# A nanobody interface on a Flavobacteriaceae thioredoxin family protein

The nanobody covers a largely acidic surface of helices, loops and a short stretch of strand on a thioredoxin family protein from a Flavobacteriaceae bacterium. All structures, and all effects of swaps on binding, are computed rather than measured.

Target: MARFGDLIDIEVPVLLEFYIEQDEISNTMYPVLKDVANALGKKAKVIKIDLEKNNKLAEALRIKGAPTLMIYKRGEMKWRQSGDEDANSLIDRLKDFCEN

Starting binder: QVQLVESGGGLVQAGGSLRLSCAASGAVSSLSAMTWFRQAPGKEREFVAAVGLGSGYATYLPSVKGRFTISRDNAKNTVYLQMSSLKPEDTAVYYCGGVDRSGWSYKDKYKYWGQGTQVTVSS

Backbone model:
Amino acid sequence: MARFGDLIDIEVPVLLEFYIEQDEISNTMYPVLKDVANALGKKAKVIKIDLEKNNKLAEALRIKGAPTLMIYKRGEMKWRQSGDEDANSLIDRLKDFCEN
Amino acid sequence: QVQLVESGGGLVQAGGSLRLSCAASGAVSSLSAMTWFRQAPGKEREFVAAVGLGSGYATYLPSVKGRFTISRDNAKNTVYLQMSSLKPEDTAVYYCGGVDRSGWSYKDKYKYWGQGTQVTVSS
Repeated sequence: MARFGDLIDIEVPVLLEFYIEQDEISNTMYPVLKDVANALGKKAKVIKIDLEKNNKLAEALRIKGAPTLMIYKRGEMKWRQSGDEDANSLIDRLKDFCEN
Repeated sequence: QVQLVESGGGLVQAGGSLRLSCAASGAVSSLSAMTWFRQAPGKEREFVAAVGLGSGYATYLPSVKGRFTISRDNAKNTVYLQMSSLKPEDTAVYYCGGVDRSGWSYKDKYKYWGQGTQVTVSS
């Protein structure tokens, strides 16, 4: 996996989902993230991160469970939320950062 | 504080249908998910169906997929489990669990539980 800093320090907004494999609530996010990626194309990046395989990162970001959602742009955290979210809300949030 | 109250259980013949309800009250804005579990005598509690209150999507236990449908009514803060083509092996106490957005870990994420509602499917 590329270093976390390399994933988030790009010109388009990056939507991250921190997930746990076999978690029933994390599993509800799969179609949401697909819809977000389809709607925004190259204007945003969607990345999933396995929490159980990234314990040190999870501790550094103070992530306590899944799903946890974050938006970064140019290496800076712009938004985070514990729990799931719908595609339209995420698309609207990402669009706010596509032109900054 | 969130309270969860299940209803709609009962006795039904195999092949029949039931609709369970789980009504949430109190600090419902702290909920991120509501999930149905079931427990038969002498068995561990088993996941049945979940709906993400943010995402709006559902996940199901494979053995009930196609027979059970979870849905929600946001105005009433209620989640339903429509059960069809019921089998004797679906006999269990059905529990509604709620996930608190603010204070969870993977193993302890269901902070709120209802009392359960008995579903009995006769052959």

Numbering is sequential along each chain, not by an antibody scheme. Residues belong to the binder unless labelled as the target's. Each variant is made from, and compared with, the incumbent, the best design so far.

## Contacts across the three CDRs

The first variant combines S55L and R101Q. In CDR2, S55 hydrogen-bonds to target T28 and D84; in CDR3, R101 bonds to the backbone of target S82. Predicted affinity declines steeply from the start. No reliable pose emerges, possibly because leucine cannot replace serine's hydrogen bonds, though either swap could be responsible.

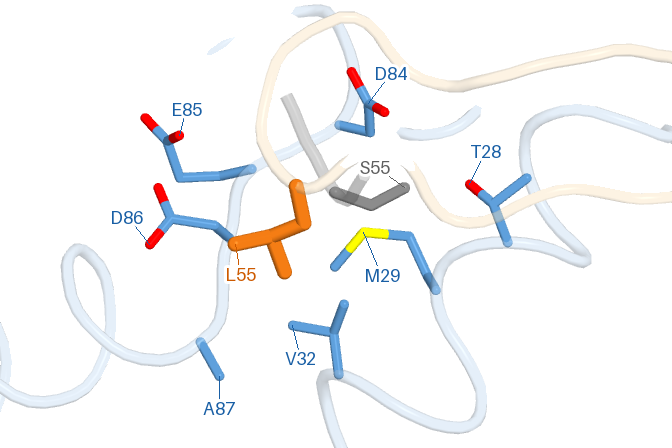
S55L is laid onto the earlier pose near target T28 and D84, with the old side chain gray, the new orange and target residues blue. Throughout, dashed lines are the polar contacts of just the one model drawn; the text follows the consensus of the predictions, so the two can differ.

T35G and S102D alter a CDR1 threonine that grazes target E24 and I25 and a CDR3 serine without a stable partner. The variant gains predicted affinity and becomes the incumbent. G35 makes no lasting contact, while D102 brushes target K64. Charge attraction may help offset the hydrogen bonds lost in CDR2.

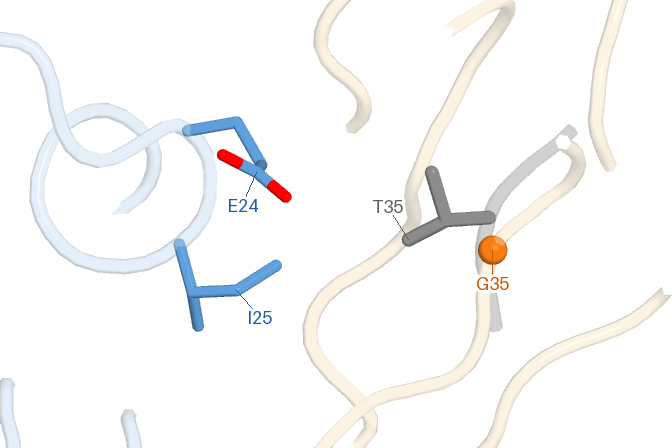
T35G is shown beside target E24 and I25.

G54Q and S55N replace two CDR2 residues that hydrogen-bond to target D84. The pair is predicted to make a tighter binder and is carried forward. Both positions keep those bonds; Q54 also rests against target D84 and E85, while N55 bonds to target T28 and reaches target V32 and D86. The longer amides plausibly bridge the helix and acidic loop better.

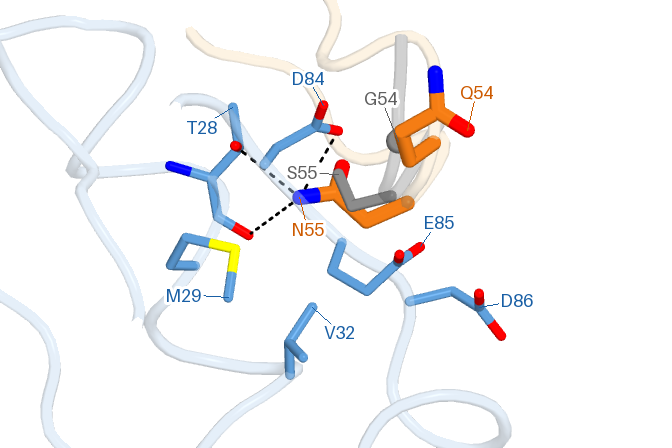
G54Q and S55N appear with target T28, V32 and D84 to D86.

L53R and W104Q change a leucine whose backbone bonds to target D84 and a tryptophan lying against target K64 and G65. Computed affinity declines. R53 retains the bond, but Q104 only skims target K64, suggesting a cost to removing the broad indole ring.

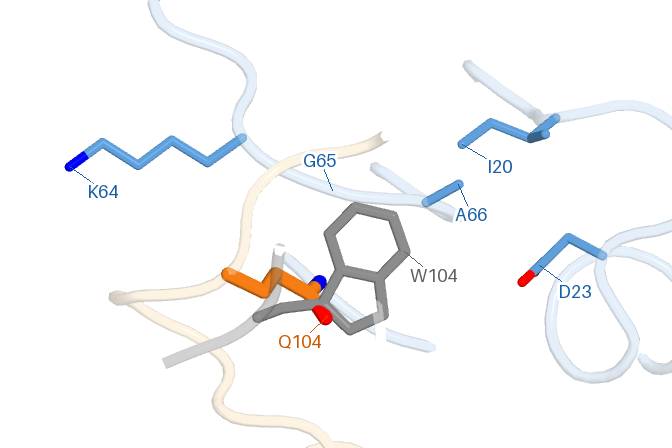
W104Q is shown near target K64, G65 and A66.

A33G, D108E and K109R come together. A33 touches target I25, D108 has no settled partner, and K109 forms salt bridges with target D23 and E24. The variant gains modelled affinity and becomes the incumbent. G33 hardly meets target I25, E108 stays unengaged, and R109 lies against target D23 in a salt bridge. New contacts of S32, T59 and V99 with target G83, N27 and I25, respectively, suggest that the loops settle differently.

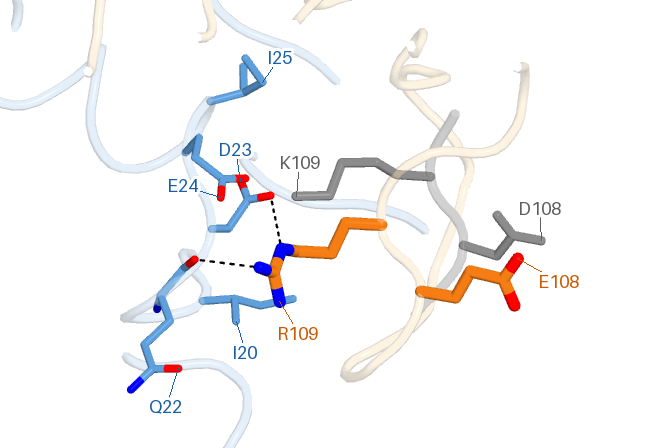
K109R and D108E appear near target D23 and E24.

## CDR2 and its neighbours along the helix and acidic loop

S32E, G52S and Y57I act on three contacts: S32 meets target G83, G52 skims target I25, T28 and D84, and Y57 covers target T28, P31 and V32. The expected result is a much looser binder. E32 and S52 bond to target D84, but the L53 and Q54 backbones release it, and I57 misses target V32. Repulsion between E32 and target D84, or crowding by S52, may contribute.

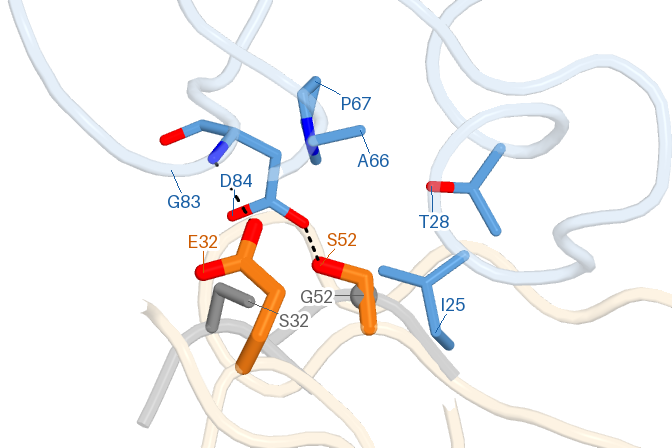
S32E and G52S are shown around target T28, G83 and D84.

N55G and D102Y replace the asparagine bridging target T28 and D84 and an aspartate that now touches target K64 and bonds to target S82. Predicted affinity falls sharply. G55 keeps only its backbone bond, and Y102 simply leans on target S82. Lost side-chain hydrogen bonds are a likely cause.

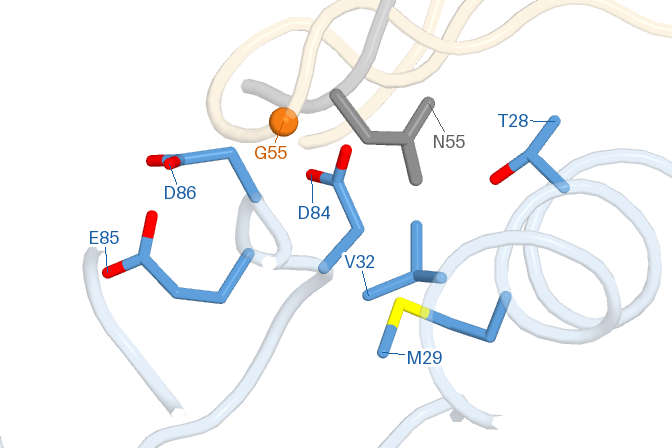
N55G appears with target T28, V32 and D84.

G33A, R101H and Y106L involve a glycine near target I25, the arginine bonded to target S82, and a CDR3 tyrosine spanning target I20, L51 and E52. The variant loses much of its predicted affinity. A33 packs against target I25, but H101 lacks the hydrogen bond and L106 reaches only target I20. These losses presumably outweigh the added packing.

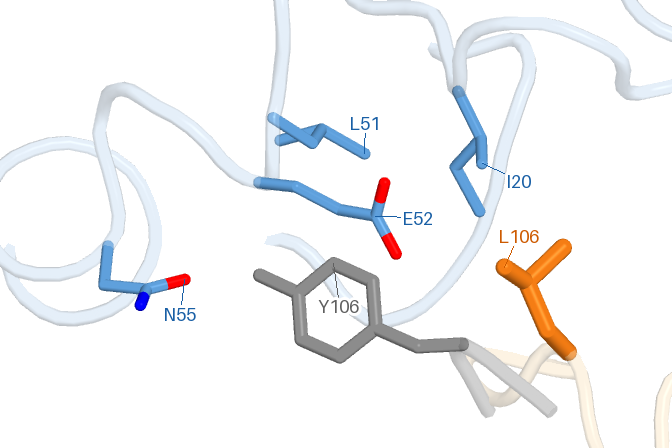
Y106L is shown against target I20, L51 and E52.

S32R and A50P change residues resting on target G83 and E24, respectively. They are predicted to loosen binding greatly. P50 keeps its contact, while R32 bonds to the backbone of target S82 and R101 loses its hold there. The two arginines may compete for one site, and proline may strain the backbone.

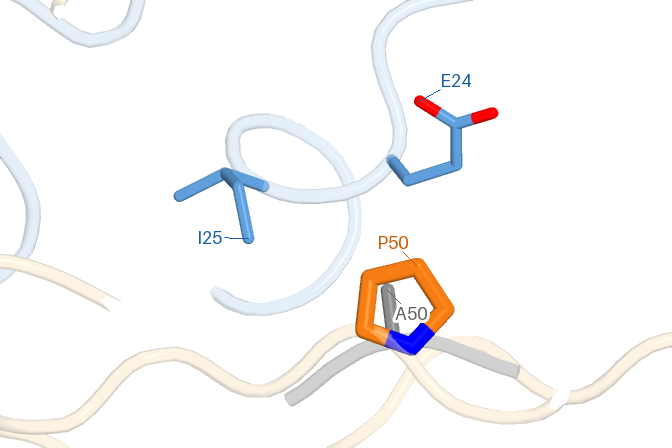
A50P appears beside target E24 and I25.

G33A and N55S restore starting residues where glycine skims target I25 and asparagine links target T28, V32, D84 and D86. Modelled affinity drops far below the incumbent's. A33 regains its packing, but S55 engages only target D84, probably because serine is too short to fill the site.

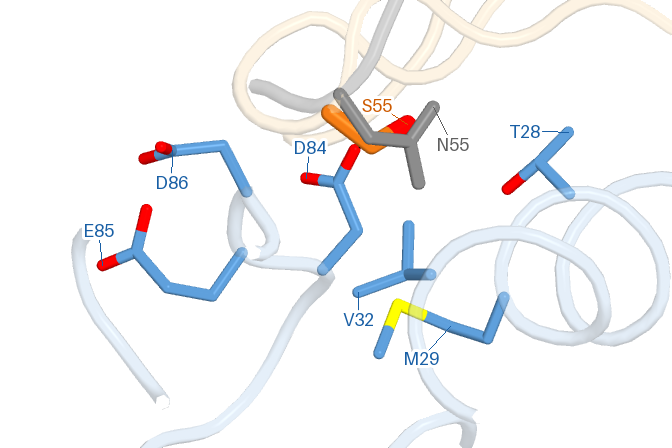
N55S is shown among target T28, V32, D84 and D86.

G52S and D102L replace the glycine close to target T28 and D84 and the aspartate between target K64 and S82. The variant suffers a large loss of computed affinity. S52 bonds to target D84 while L53 again releases it, and L102 makes only faint contact. Both a displaced CDR2 and the missing carboxylate could matter.

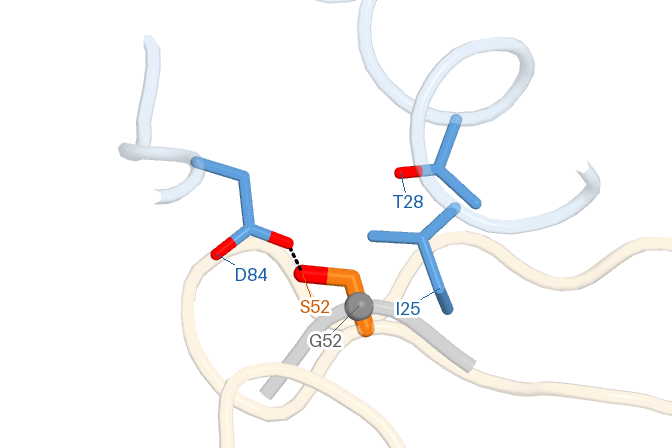
G52S appears with target I25, T28 and D84.

## Aromatic contacts and their surroundings

A50V and Y106D alter the alanine on target E24 and the tyrosine over target I20, L51 and E52. The binder is expected to be far looser. It cannot be placed with confidence, but aspartate would plausibly sacrifice hydrophobic packing and repel target E52.

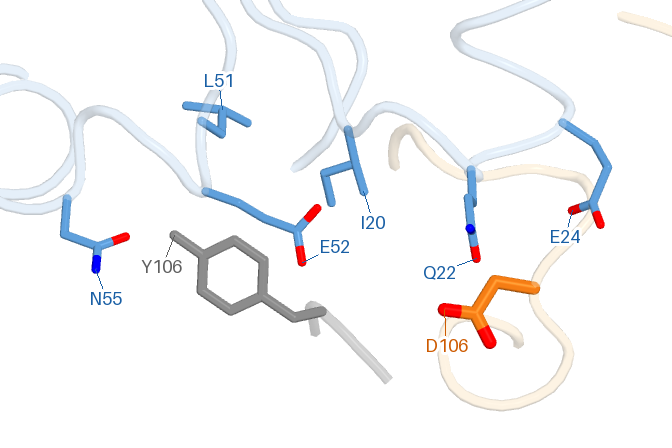
Y106D is laid onto the earlier pose near target I20, L51 and E52.

S105A and Y106F remove hydroxyls from a serine with no persistent contact and from that same tyrosine. Predicted affinity declines steeply, and the pose is uncertain. The incumbent's contacts do not explain so large an effect from such conservative swaps.

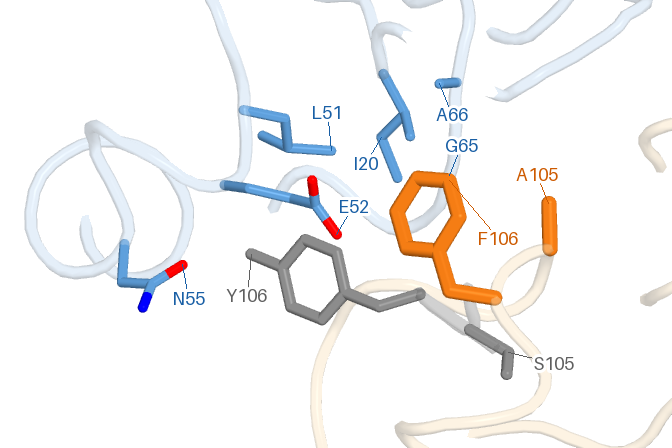
Y106F and S105A are shown near target I20, L51, E52 and G65.

A50L, L53Y and Y110F affect, respectively, packing on target E24, a backbone bond to target D84 and a hydrogen bond to target E24. The variant loses substantial modelled affinity. L50 extends to target I25 and Y53 keeps its bond, but F110 disengages. The missing hydroxyl may leave the target carboxylate less well satisfied.

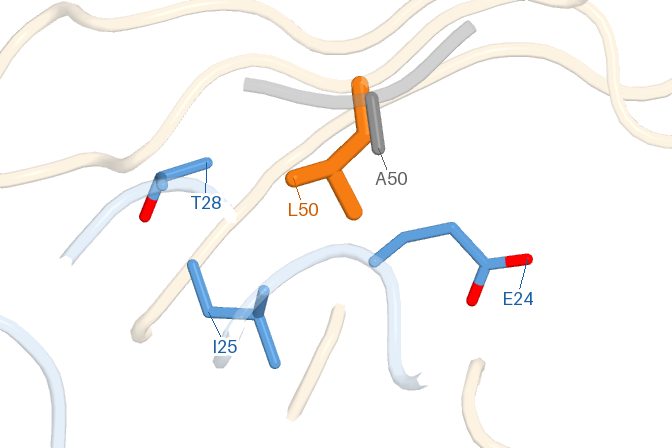
A50L appears beside target E24, I25 and T28.

Y57T and R101Y change the ring covering target T28, P31 and V32 and the arginine bonded to target S82. They are predicted to make a much weaker binder. T57 falls short of target V32, and Y101 touches target S82 without bonding. New contacts elsewhere apparently fail to compensate.

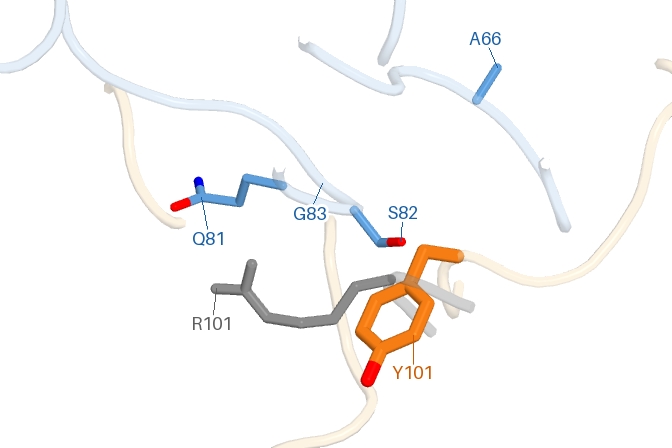
R101Y is shown near target Q81, S82 and G83.

N55S, V99I and G103Y modify the asparagine bridging target T28 and D84, a valine on target I25, and a glycine whose backbone bonds to target K64. Computed affinity falls sharply. I99 and Y103 preserve their contacts, and S55 bonds to both partners but leaves target V32 and D86. Packing at position 55 may therefore matter, although the bulkier CDR3 residues could also contribute.

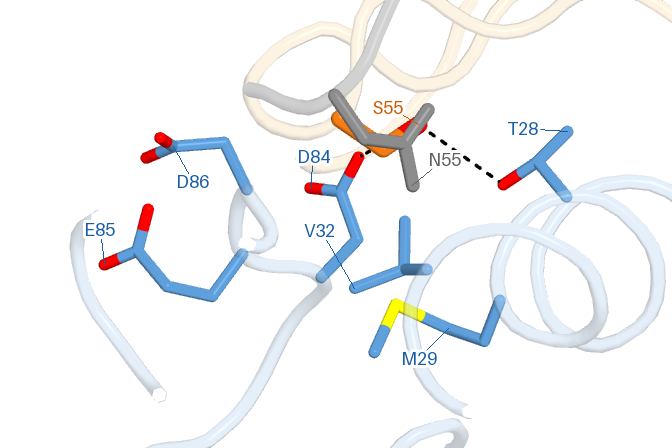
N55S appears with target T28, V32, D84 and D86.

G52D and Y106S replace the glycine beside target D84 and the tyrosine on target I20, L51 and E52. The variant loses much of its predicted affinity and has no dependable pose. Charge repulsion and removal of the ring are both plausible causes.

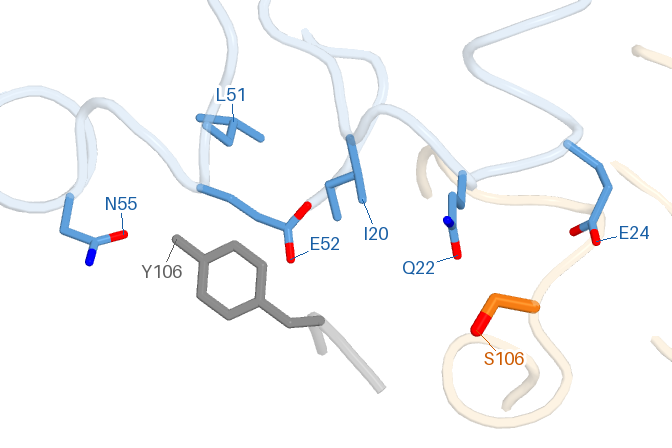
Y106S is laid onto the earlier pose beside target I20, L51 and E52.

## The whole interface

The best design carries A33G, T35G, G54Q, S55N, S102D, D108E and K109R, and is predicted to bind far better than the start.

Its sequence: QVQLVESGGGLVQAGGSLRLSCAASGAVSSLSGMGWFRQAPGKEREFVAAVGLQNGYATYLPSVKGRFTISRDNAKNTVYLQMSSLKPEDTAVYYCGGVDRDGWSYKERYKYWGQGTQVTVSS

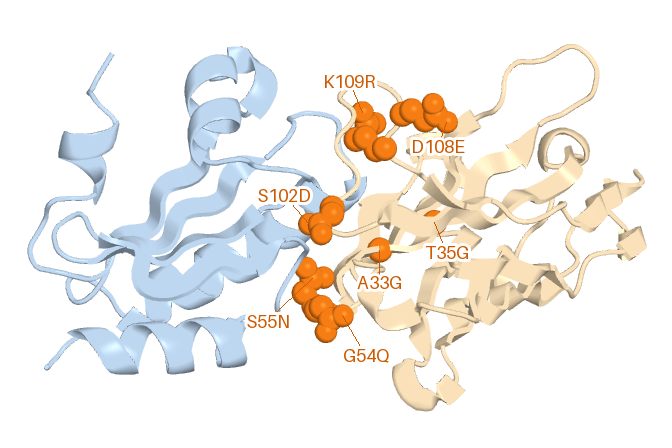
The final complex has the target in pale blue, the binder in pale orange and side chains that differ from the start as orange spheres.

Because every variant combines swaps, preferences at single positions remain inferences. In CDR2, the predictions favor amides at 54 and 55, backbone bonds from 53 to 55 onto target D84, and tyrosine at 57 along the helix. They also favor small residues at 33, 35, 50 and 52.

In CDR3, they favor arginine at 101 for the backbone of target S82, aspartate at 102 and tryptophan at 104 beside target K64, and tyrosine at 106 over target I20, L51 and E52. Arginine at 109 and the tyrosine hydroxyl at 110 suit target D23 and E24, respectively.

The predictions argue against acidic side chains near target D84, added bulk at 50 or 52, a shorter residue at 55, and replacing R101 or the interface tyrosines, even where phenylalanine would preserve the ring.